Mutating a nanobody against a loop-rich site on a secreted protein

The site on this secreted protein poses a mixed chemical problem. Much of it is loop, where serines and backbone groups lie among leucines, prolines and a tyrosine, while neighbouring strands add tryptophans. A binder has to cover the nonpolar patches without stranding the polar groups between them, including an aspartate and an arginine.

Target sequence, which may be one domain of the protein: MVRLRSALLALLTAAACVALPGSWASASPGDTATMCSSSLTPSGWVDVQWWNSWACGTTFNPNMKKIQQVSGMPIGSTVNACASTLPPAGWVQVNRFYSGACQYSAVPSHDPNTWTIKRVS

Starting binder, a nanobody (VHH) of 117 residues: QVQLVESGGGLVQPGGSLRLSCAASRSLSSFFMMGWYRQAPGKERESVASHHSSGIIAYADSVKGRFTISRDNAKNTVYLQMNSLKPEDTAVYYCTTLGFKGNDYSWGQGTQVTVSS

Predicted complex (target, then binder):
């Protein structure tokens, strides 16, 4: 269970706030939010960045992620999404590459970890 | 390439239980994250549960307290125990795995779960 109290204390400077349960559908296409990796990325969103934050625990593993709303973006839109996210229905992978933003594991690697995904339907 | 085979779906009455299994073709310790997602007719795919290699487990709000993800490393198998099933849980359920190096995102063929009276 994610405690709203902890998120509020840790993220007072965040521009994009995680709203109450069920409010993910009210976000606009392209909006971003941050969350601890202990929470699932909502339907219609993709992971776009990972890092370590003490607000999400005391592990050395990356444990916080930035997510972006891609539901409702126009056909032809592209996003660079971390490989920790399945491309949503209607989106296809059109490129794959390494990005430091998408180091979702503490195991060092320069293997491709990022997809450019494109909405095709 | 990882092979994932889901099983355990079926027809069940509301309030019933099912246990889904996902047999992987390689050691579960090789995955950064394992999980389940589902797709209901006419709806977008949604994540249901995930099991992080660090031991962190997450659930969708709609299933918390009813579903339990677990794994058996000796059998290379991930489970989803689904209790107190509701008609809204009707969907095709897919097992997913993600490797540490980004080359290993995989999902299975899916198993149908139908909850109706």
């Amino acid at each position: 269970m994610v405690r709203l109290r902890s998120a509020l204390l840790a993220l007072l400077t965040a521009a994009a706030c995680v709203a109450l349960p069920g409010s993910w559908a009210s976000a606009s296409p392209g909006d971003t939010a941050t969350m601890c990796s202990s929470s699932l990325t909502p339907s219609g969103w993709v992971d776009v960045q990972w890092w370590n934050s003490w607000a999400c625990g005391t592990t050395f593993n990356p444990n916080m992620k930035k997510i972006q709303q891609v539901s409702g973006m126009p056909i032809g839109s592209t996003v660079n999404a971390c490989a920790s996210t399945l491309p949503p229905a209607g989106w296809v992978q059109v490129n794959r590459f390494y990005s430091g933003a998408c180091q979702y594991s503490a195991v060092p690697s320069h293997d491709p970890n990022t997809w450019t995904i494109k909405r095709v339907s | 390439q990882v092979q994932l085979v889901e099983s355990g779906g079926g027809l069940v009455q509301p309030g019933g239980s099912l246990r889904l299994s996902c047999a992987a073709s390689r050691s579960l310790s090789s995955f950064f994250m394992m999980g389940w997602y589902r797709q209901a007719p006419g709806k977008e795919r949604e994540s249901v549960a995930s099991h992080h290699s660090s031991g962190i487990i997450a659930y969708a709000d709609s299933v918390k307290g009813r579903f339990t993800i677990s794994r058996d490393n000796a059998k290379n198998t991930v489970y989803l125990q689904m209790n107190s099933l509701k008609p809204e849980d009707t969907a095709v359920y897919y097992c997913t795995t993600l490797g540490f190096k980004g080359n290993d995102y995989s999902w299975g063929q899916g198993t149908q779960v139908t909850v109706s009276s």

Numbering runs sequentially along each chain rather than by an antibody scheme. All structures and outcomes here are computed, with each effect judged by comparing predicted interfaces, and nothing is measured.

At the outset, the binder's CDR3 loop meets the target's Ala83, Ser84, Leu86, Tyr104 and Trp115. CDR1 also reaches Tyr104, CDR2 lies along the target's Ser38 to Leu40, and the framework's Tyr37 and Trp107 rest on Leu86. Each step mutates the running best, initially this design. Mutated residues always belong to the binder.

Step 1 changes Phe32 to Glu in CDR1, where the ring lies against the target's Tyr104 and Ser105. In comparison to the running best, the binder carrying Glu32 shows a predicted loss of affinity. It has no reliable pose, and the mutation is dropped. A carboxylate may be costly to strip of water beside an aromatic ring.

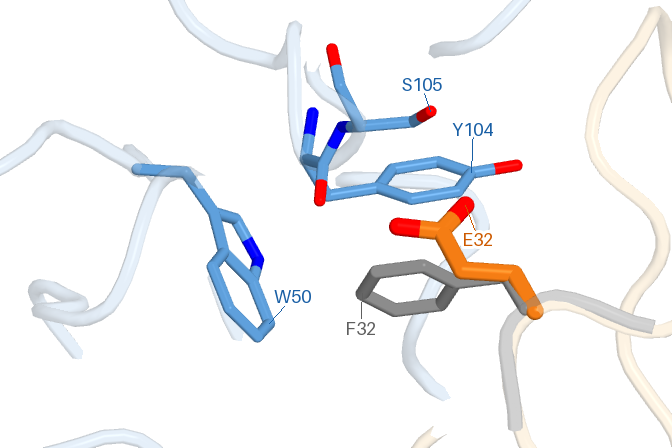
Phe32 to Glu, laid onto the earlier pose, with the old side chain gray, the new one orange and the target's Trp50, Tyr104 and Ser105 blue. Throughout, dashed lines are the polar contacts of just the one model drawn; the discussion ignores those that don't recur across predictions.

Step 2 changes Ala58 to Gly in CDR2, where the alanine sits against the target's Ser39 and Leu40. Looking at this mutation, the predicted binding verdict is unfavorable. The variant cannot be placed with confidence, so alanine stays. Removing the methyl probably costs a small nonpolar contact and loosens the backbone.

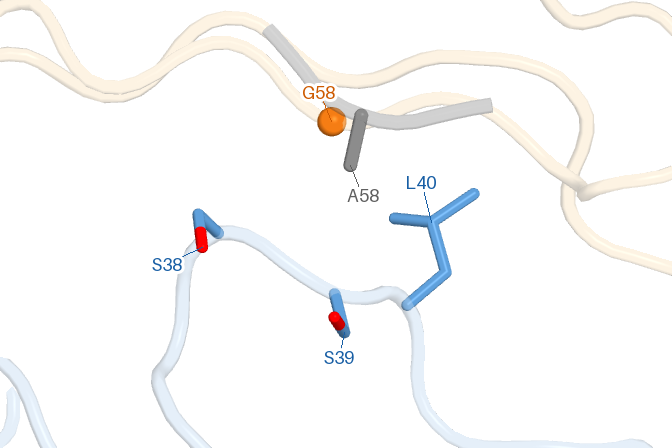
Ala58 to Gly, with the target's Ser38, Ser39 and Leu40.

Step 3 pairs Ala58 to Phe with Thr96 to Met. The alanine contacts the target's Ser39 and Leu40, while the threonine, in CDR3, grazes Leu86. Under this variant, interaction with the target is predicted to be strongly disfavoured. No dependable pose emerges, and neither mutation is kept. Both add bulk and could crowd the interface, but their effects cannot be separated.

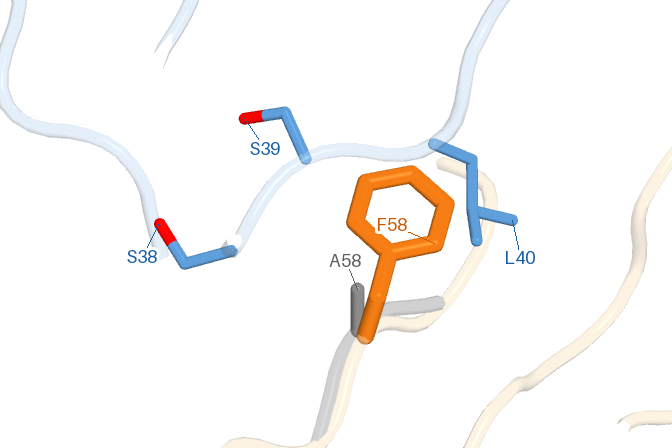
Ala58 to Phe, laid onto the earlier pose, with the target's Ser38, Ser39 and Leu40.

Step 4 changes Thr96 to Ile, replacing the residue that brushes the target's Leu86. Against the running best, this binder shows a loss of modelled affinity. Its placement is uncertain, and it is set aside. Isoleucine keeps threonine's branching, which suggests that the hydroxyl or the smaller size matters.

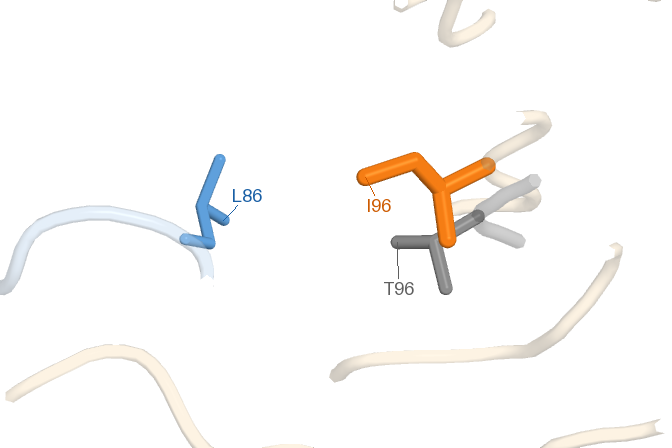
Thr96 to Ile, with the target's Leu86.

Step 5 changes Thr96 to Leu at the same light contact with the target's Leu86. The computed binding verdict is unfavorable. Again there is no trustworthy pose, and threonine remains. With methionine, isoleucine and leucine all appearing in weaker predictions, this spot seems unsuited to a larger nonpolar group, despite the leucine opposite.

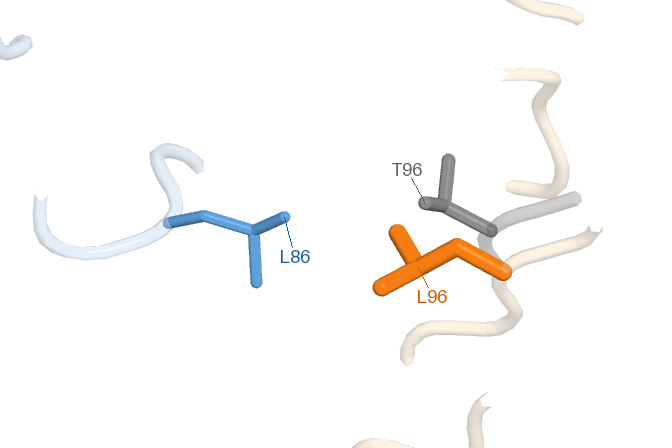
Thr96 to Leu, with the target's Leu86.

Step 6 changes Met33 to Glu in CDR1, where the methionine just reaches the target's Ser84. With this variant, interaction is expected to be strongly disfavoured. The binder finds no confident placement, and the mutation is discarded. So light a contact hardly explains the size of the loss, though partly burying a charge could.

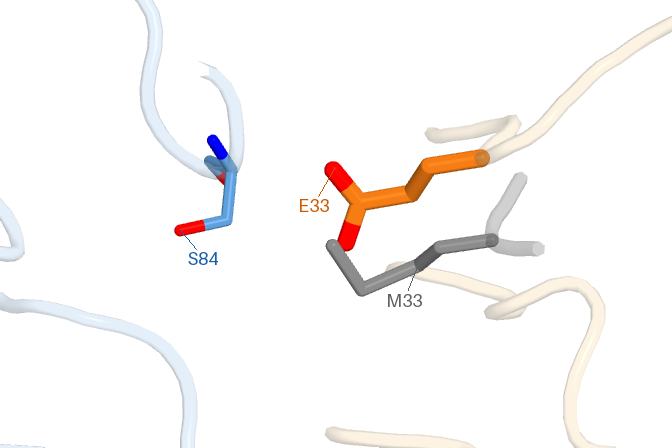
Met33 to Glu, with the target's Ser84.

Step 7 changes Tyr59 to Asn in CDR2, where the tyrosine skims the target's Leu40. Compared with the running best, the binder carrying Asn59 shows essentially no change in predicted affinity. Asparagine makes the same marginal contact, so the ring probably contributes little. Tyrosine is retained.

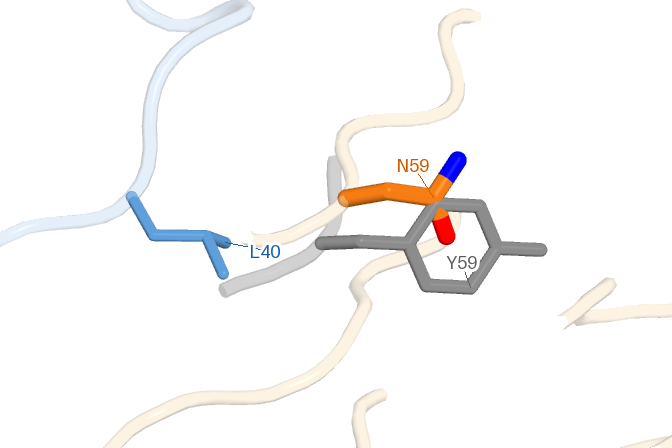
Tyr59 to Asn, with the target's Leu40.

Step 8 changes Ser54 to Gly in CDR2, where the serine lightly touches the target's Asn61. Here the predicted binding verdict is favorable, and the variant becomes the running best. Glycine has no steady contact of its own, but the binder's Phe32 now reaches Asn61, and its Phe100 backbone hydrogen-bonds to the target's Ser105. A more flexible turn may let the neighbouring loops settle.

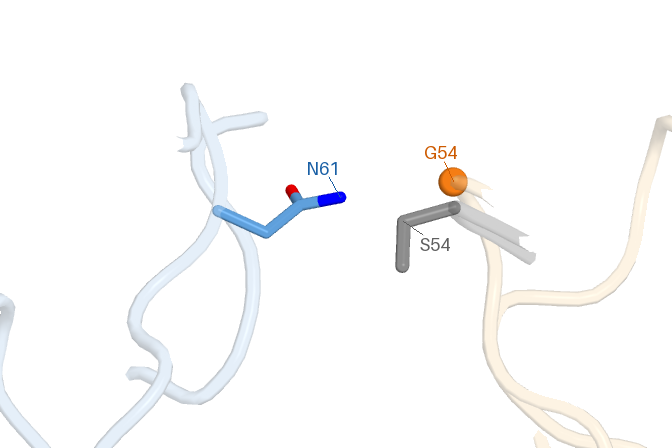
Ser54 to Gly, with the target's Asn61.

Step 9 changes Phe32 to Asn, replacing a ring that now lies against the target's Asn61, Tyr104 and Ser105. Under this variant, interaction is predicted to be favoured, and Asn32 is carried forward. The pose shifts. Asn32 still contacts Tyr104 and adds a hydrogen bond to the backbone of the target's Pro112, while the binder's His52 meets Trp50 and Ser84, hydrogen-bonding to the latter's backbone.

In exchange, the binder's Ile56 leaves the target's Ser38, and its Leu98 and Gly99 lose their contacts with Tyr104. A neutral amide can donate a hydrogen bond where glutamate cannot, which may explain their different outcomes, although glutamate was tried without Gly54.

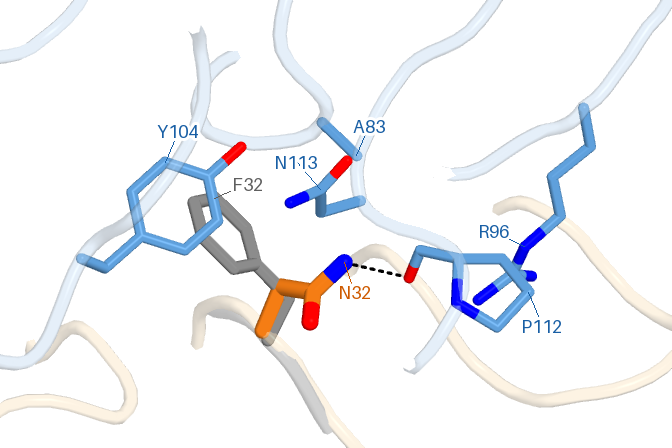
Phe32 to Asn, with the old binder laid onto the new pose and the target's Ala83, Arg96, Tyr104, Pro112 and Asn113.

Step 10 changes Met33 to Leu, where the methionine now grazes the target's Ala83 and Ser84. Relative to the running best, this binder shows a large predicted loss of affinity and is not kept. Leucine does settle against the target's Leu86, a reasonable nonpolar pairing, so the contacts do not explain the result.

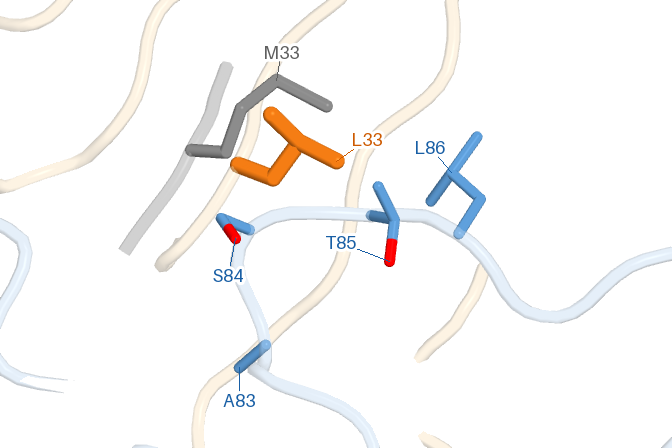
Met33 to Leu, with the target's Ala83, Ser84, Thr85 and Leu86.

Step 11 changes Ser50 to Ala in CDR2, at a faint contact with the target's Leu40. The modelled binding verdict is favorable, making this the running best. Alanine touches Leu40 just as lightly, and the binder's His52 loses its hydrogen bond to Ser84. The contacts offer no clear reason for the gain, though shedding a hydroxyl near a leucine may help.

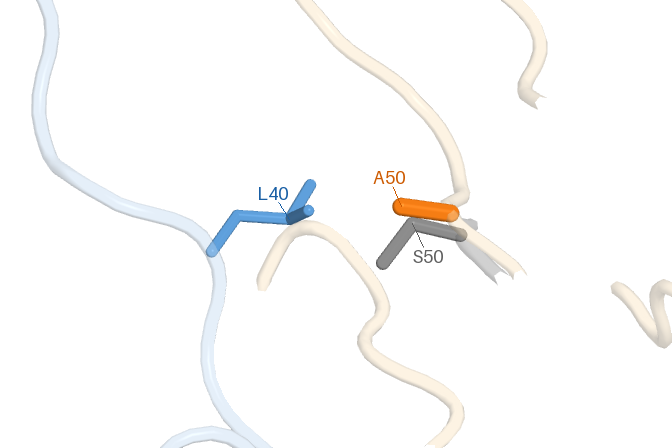
Ser50 to Ala, with the target's Leu40.

Step 12 changes Met33 to Leu with Ala50 now in place and the methionine only brushing the target's Ser84. Under this variant, interaction is expected to be disfavoured, so methionine stays. Leucine rests against Ser84, but the binder's His52 loses that residue, its Thr96 loses Leu86, and its Phe100 backbone loses a hydrogen bond to the target's Arg96. The branched side chain may disturb its neighbours in this particular background.

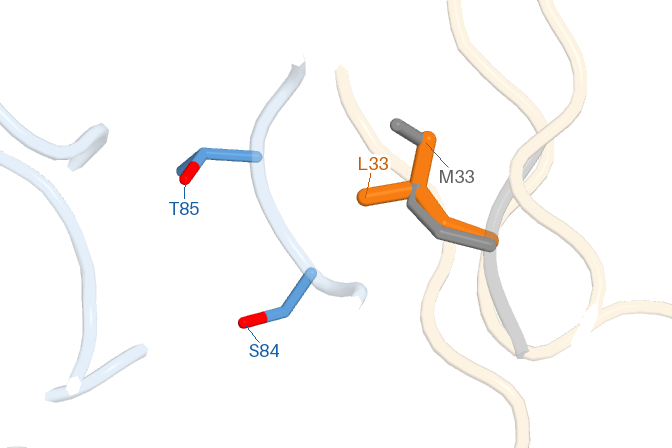
Met33 to Leu, with the target's Ser84 and Thr85.

Step 13 changes Ser53 to Arg in CDR2, where the serine sits at the edge of the target's Tyr104. In comparison to the running best, the binder carrying Arg53 shows about the same predicted affinity and is not adopted. Arginine forms a salt bridge with the target's Asp111, but the cost of desolvating the charges and ordering a long side chain may cancel the benefit.

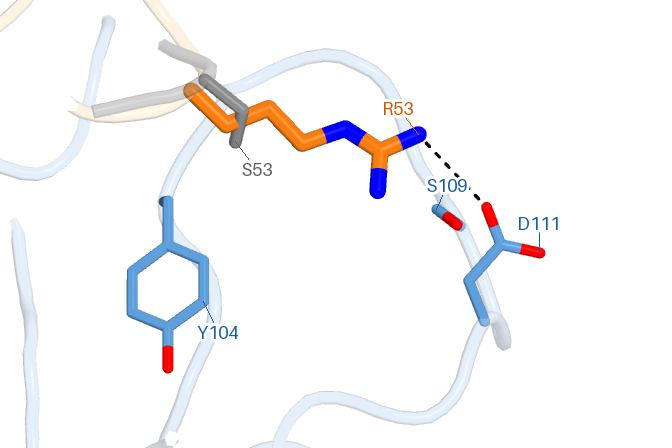
Ser53 to Arg, with the target's Tyr104, Ser109 and Asp111.

Step 14 changes Lys101 to Gly in CDR3, where the lysine makes only glancing contact with the target's Arg96. Looking at this mutation, the computed binding verdict is strongly unfavorable. The pose is no longer dependable, and lysine is kept. The lost contact is too slight to account for this, but glycine beside the binder's existing Gly102 may leave the loop too mobile.

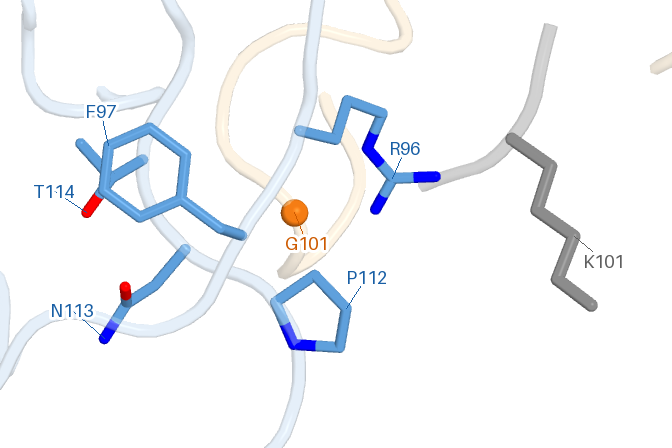
Lys101 to Gly, laid onto the earlier pose, with the target's Arg96, Phe97, Pro112, Asn113 and Thr114.

Step 15 combines Ser53 to Arg with Leu98 to Ala. The serine grazes the target's Tyr104, while the CDR3 leucine lies across Ala83, Ser84, Thr85, Leu86 and Trp115. Under this variant, interaction is predicted to be favoured, and both mutations enter the running best. Arg53 again pairs with Asp111, and Ala98 keeps only Trp115. The binder's Met33 now rests on Ser84, while its Phe100 loses the backbone bond to the target's Arg96. Since Arg53 alone was neutral, the gain points to Ala98, by itself or together with the arginine, perhaps through relief of crowding.

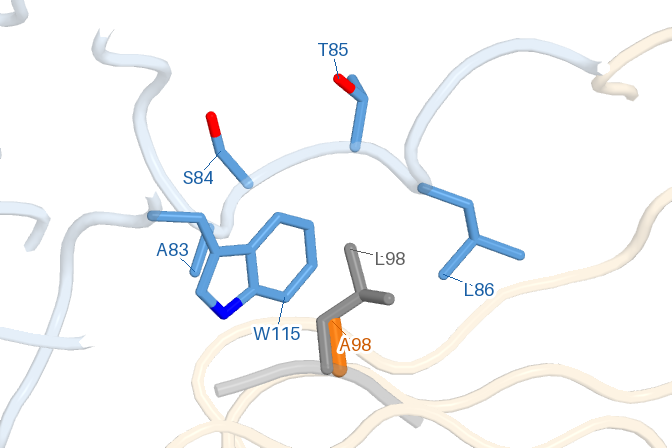
Leu98 to Ala, with the target's Ala83, Ser84, Thr85, Leu86 and Trp115.

Step 16 combines Met33 to Leu, Met34 to Leu and Ile56 to Thr. Met33 contacts the target's Ser84, its CDR1 neighbour Met34 has no steady contact, and Ile56 in CDR2 lies against the target's Ser37, Trp50 and Asn63. Against the running best, this binder shows a gain in predicted affinity, and all three mutations are kept.

Leu33 meets the target's Thr85 and Leu86, and Leu34 stays off the interface. Thr56 keeps Ser37 and Trp50, loses Asn63 and hydrogen-bonds to the backbone of Pro62. The binder's Arg53 also settles against Tyr104, and its Phe100 against Asp111 and Pro112. No single mutation can take the credit. Ala98 may have made room for Leu33, or the other two mutations may outweigh a continuing cost.

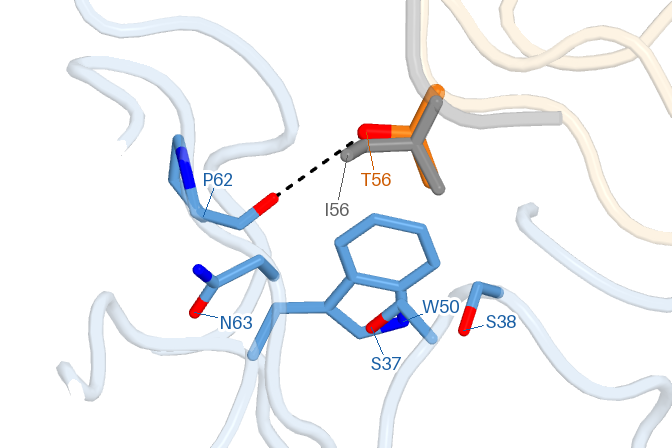
Ile56 to Thr, with the target's Ser37, Ser38, Trp50, Pro62 and Asn63.

This variant is the overall best, with a confidently modelled interface and predicted binding far better than the start. It carries Asn32, Leu33, Leu34, Ala50, Arg53, Gly54, Thr56 and Ala98.

Final sequence: QVQLVESGGGLVQPGGSLRLSCAASRSLSSFNLLGWYRQAPGKERESVAAHHRGGTIAYADSVKGRFTISRDNAKNTVYLQMNSLKPEDTAVYYCTTAGFKGNDYSWGQGTQVTVSS

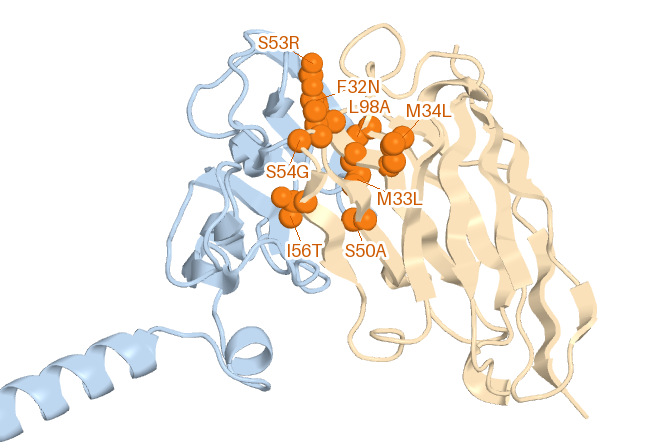
The whole final complex, with the target pale blue, the binder pale orange and the side chains that differ from the start as orange spheres.

For this target, the predictions favor nonpolar cover over its Leu86 and Trp115. The binder's Leu33, Tyr37, Thr96, Tyr105 and Trp107 gather on Leu86, while Ala98 and Tyr105 meet Trp115. Small side chains are favored at binder positions 50, 54, 58, 96 and 98: alanine at 50, 58 and 98, glycine at 54 and threonine at 96.

Around that core, the predictions favor polar groups with definite partners. The binder's Asn32 and Thr56 bond to the target's backbone at Pro112 and Pro62, and His52 lies against Trp50 and Ser84. The binder's Arg53 and Asp104 pair with the target's Asp111 and Arg96, although the first bridge gave no predicted gain alone and the second was never tested by mutation.

The predictions argue against glutamate at binder positions 32 and 33, glycine at 58 and 101, and larger nonpolar residues at 96. They disfavor Leu33 as a lone change while Leu98 is present, and support it only in the company of Ala98, Arg53, Leu34 and Thr56.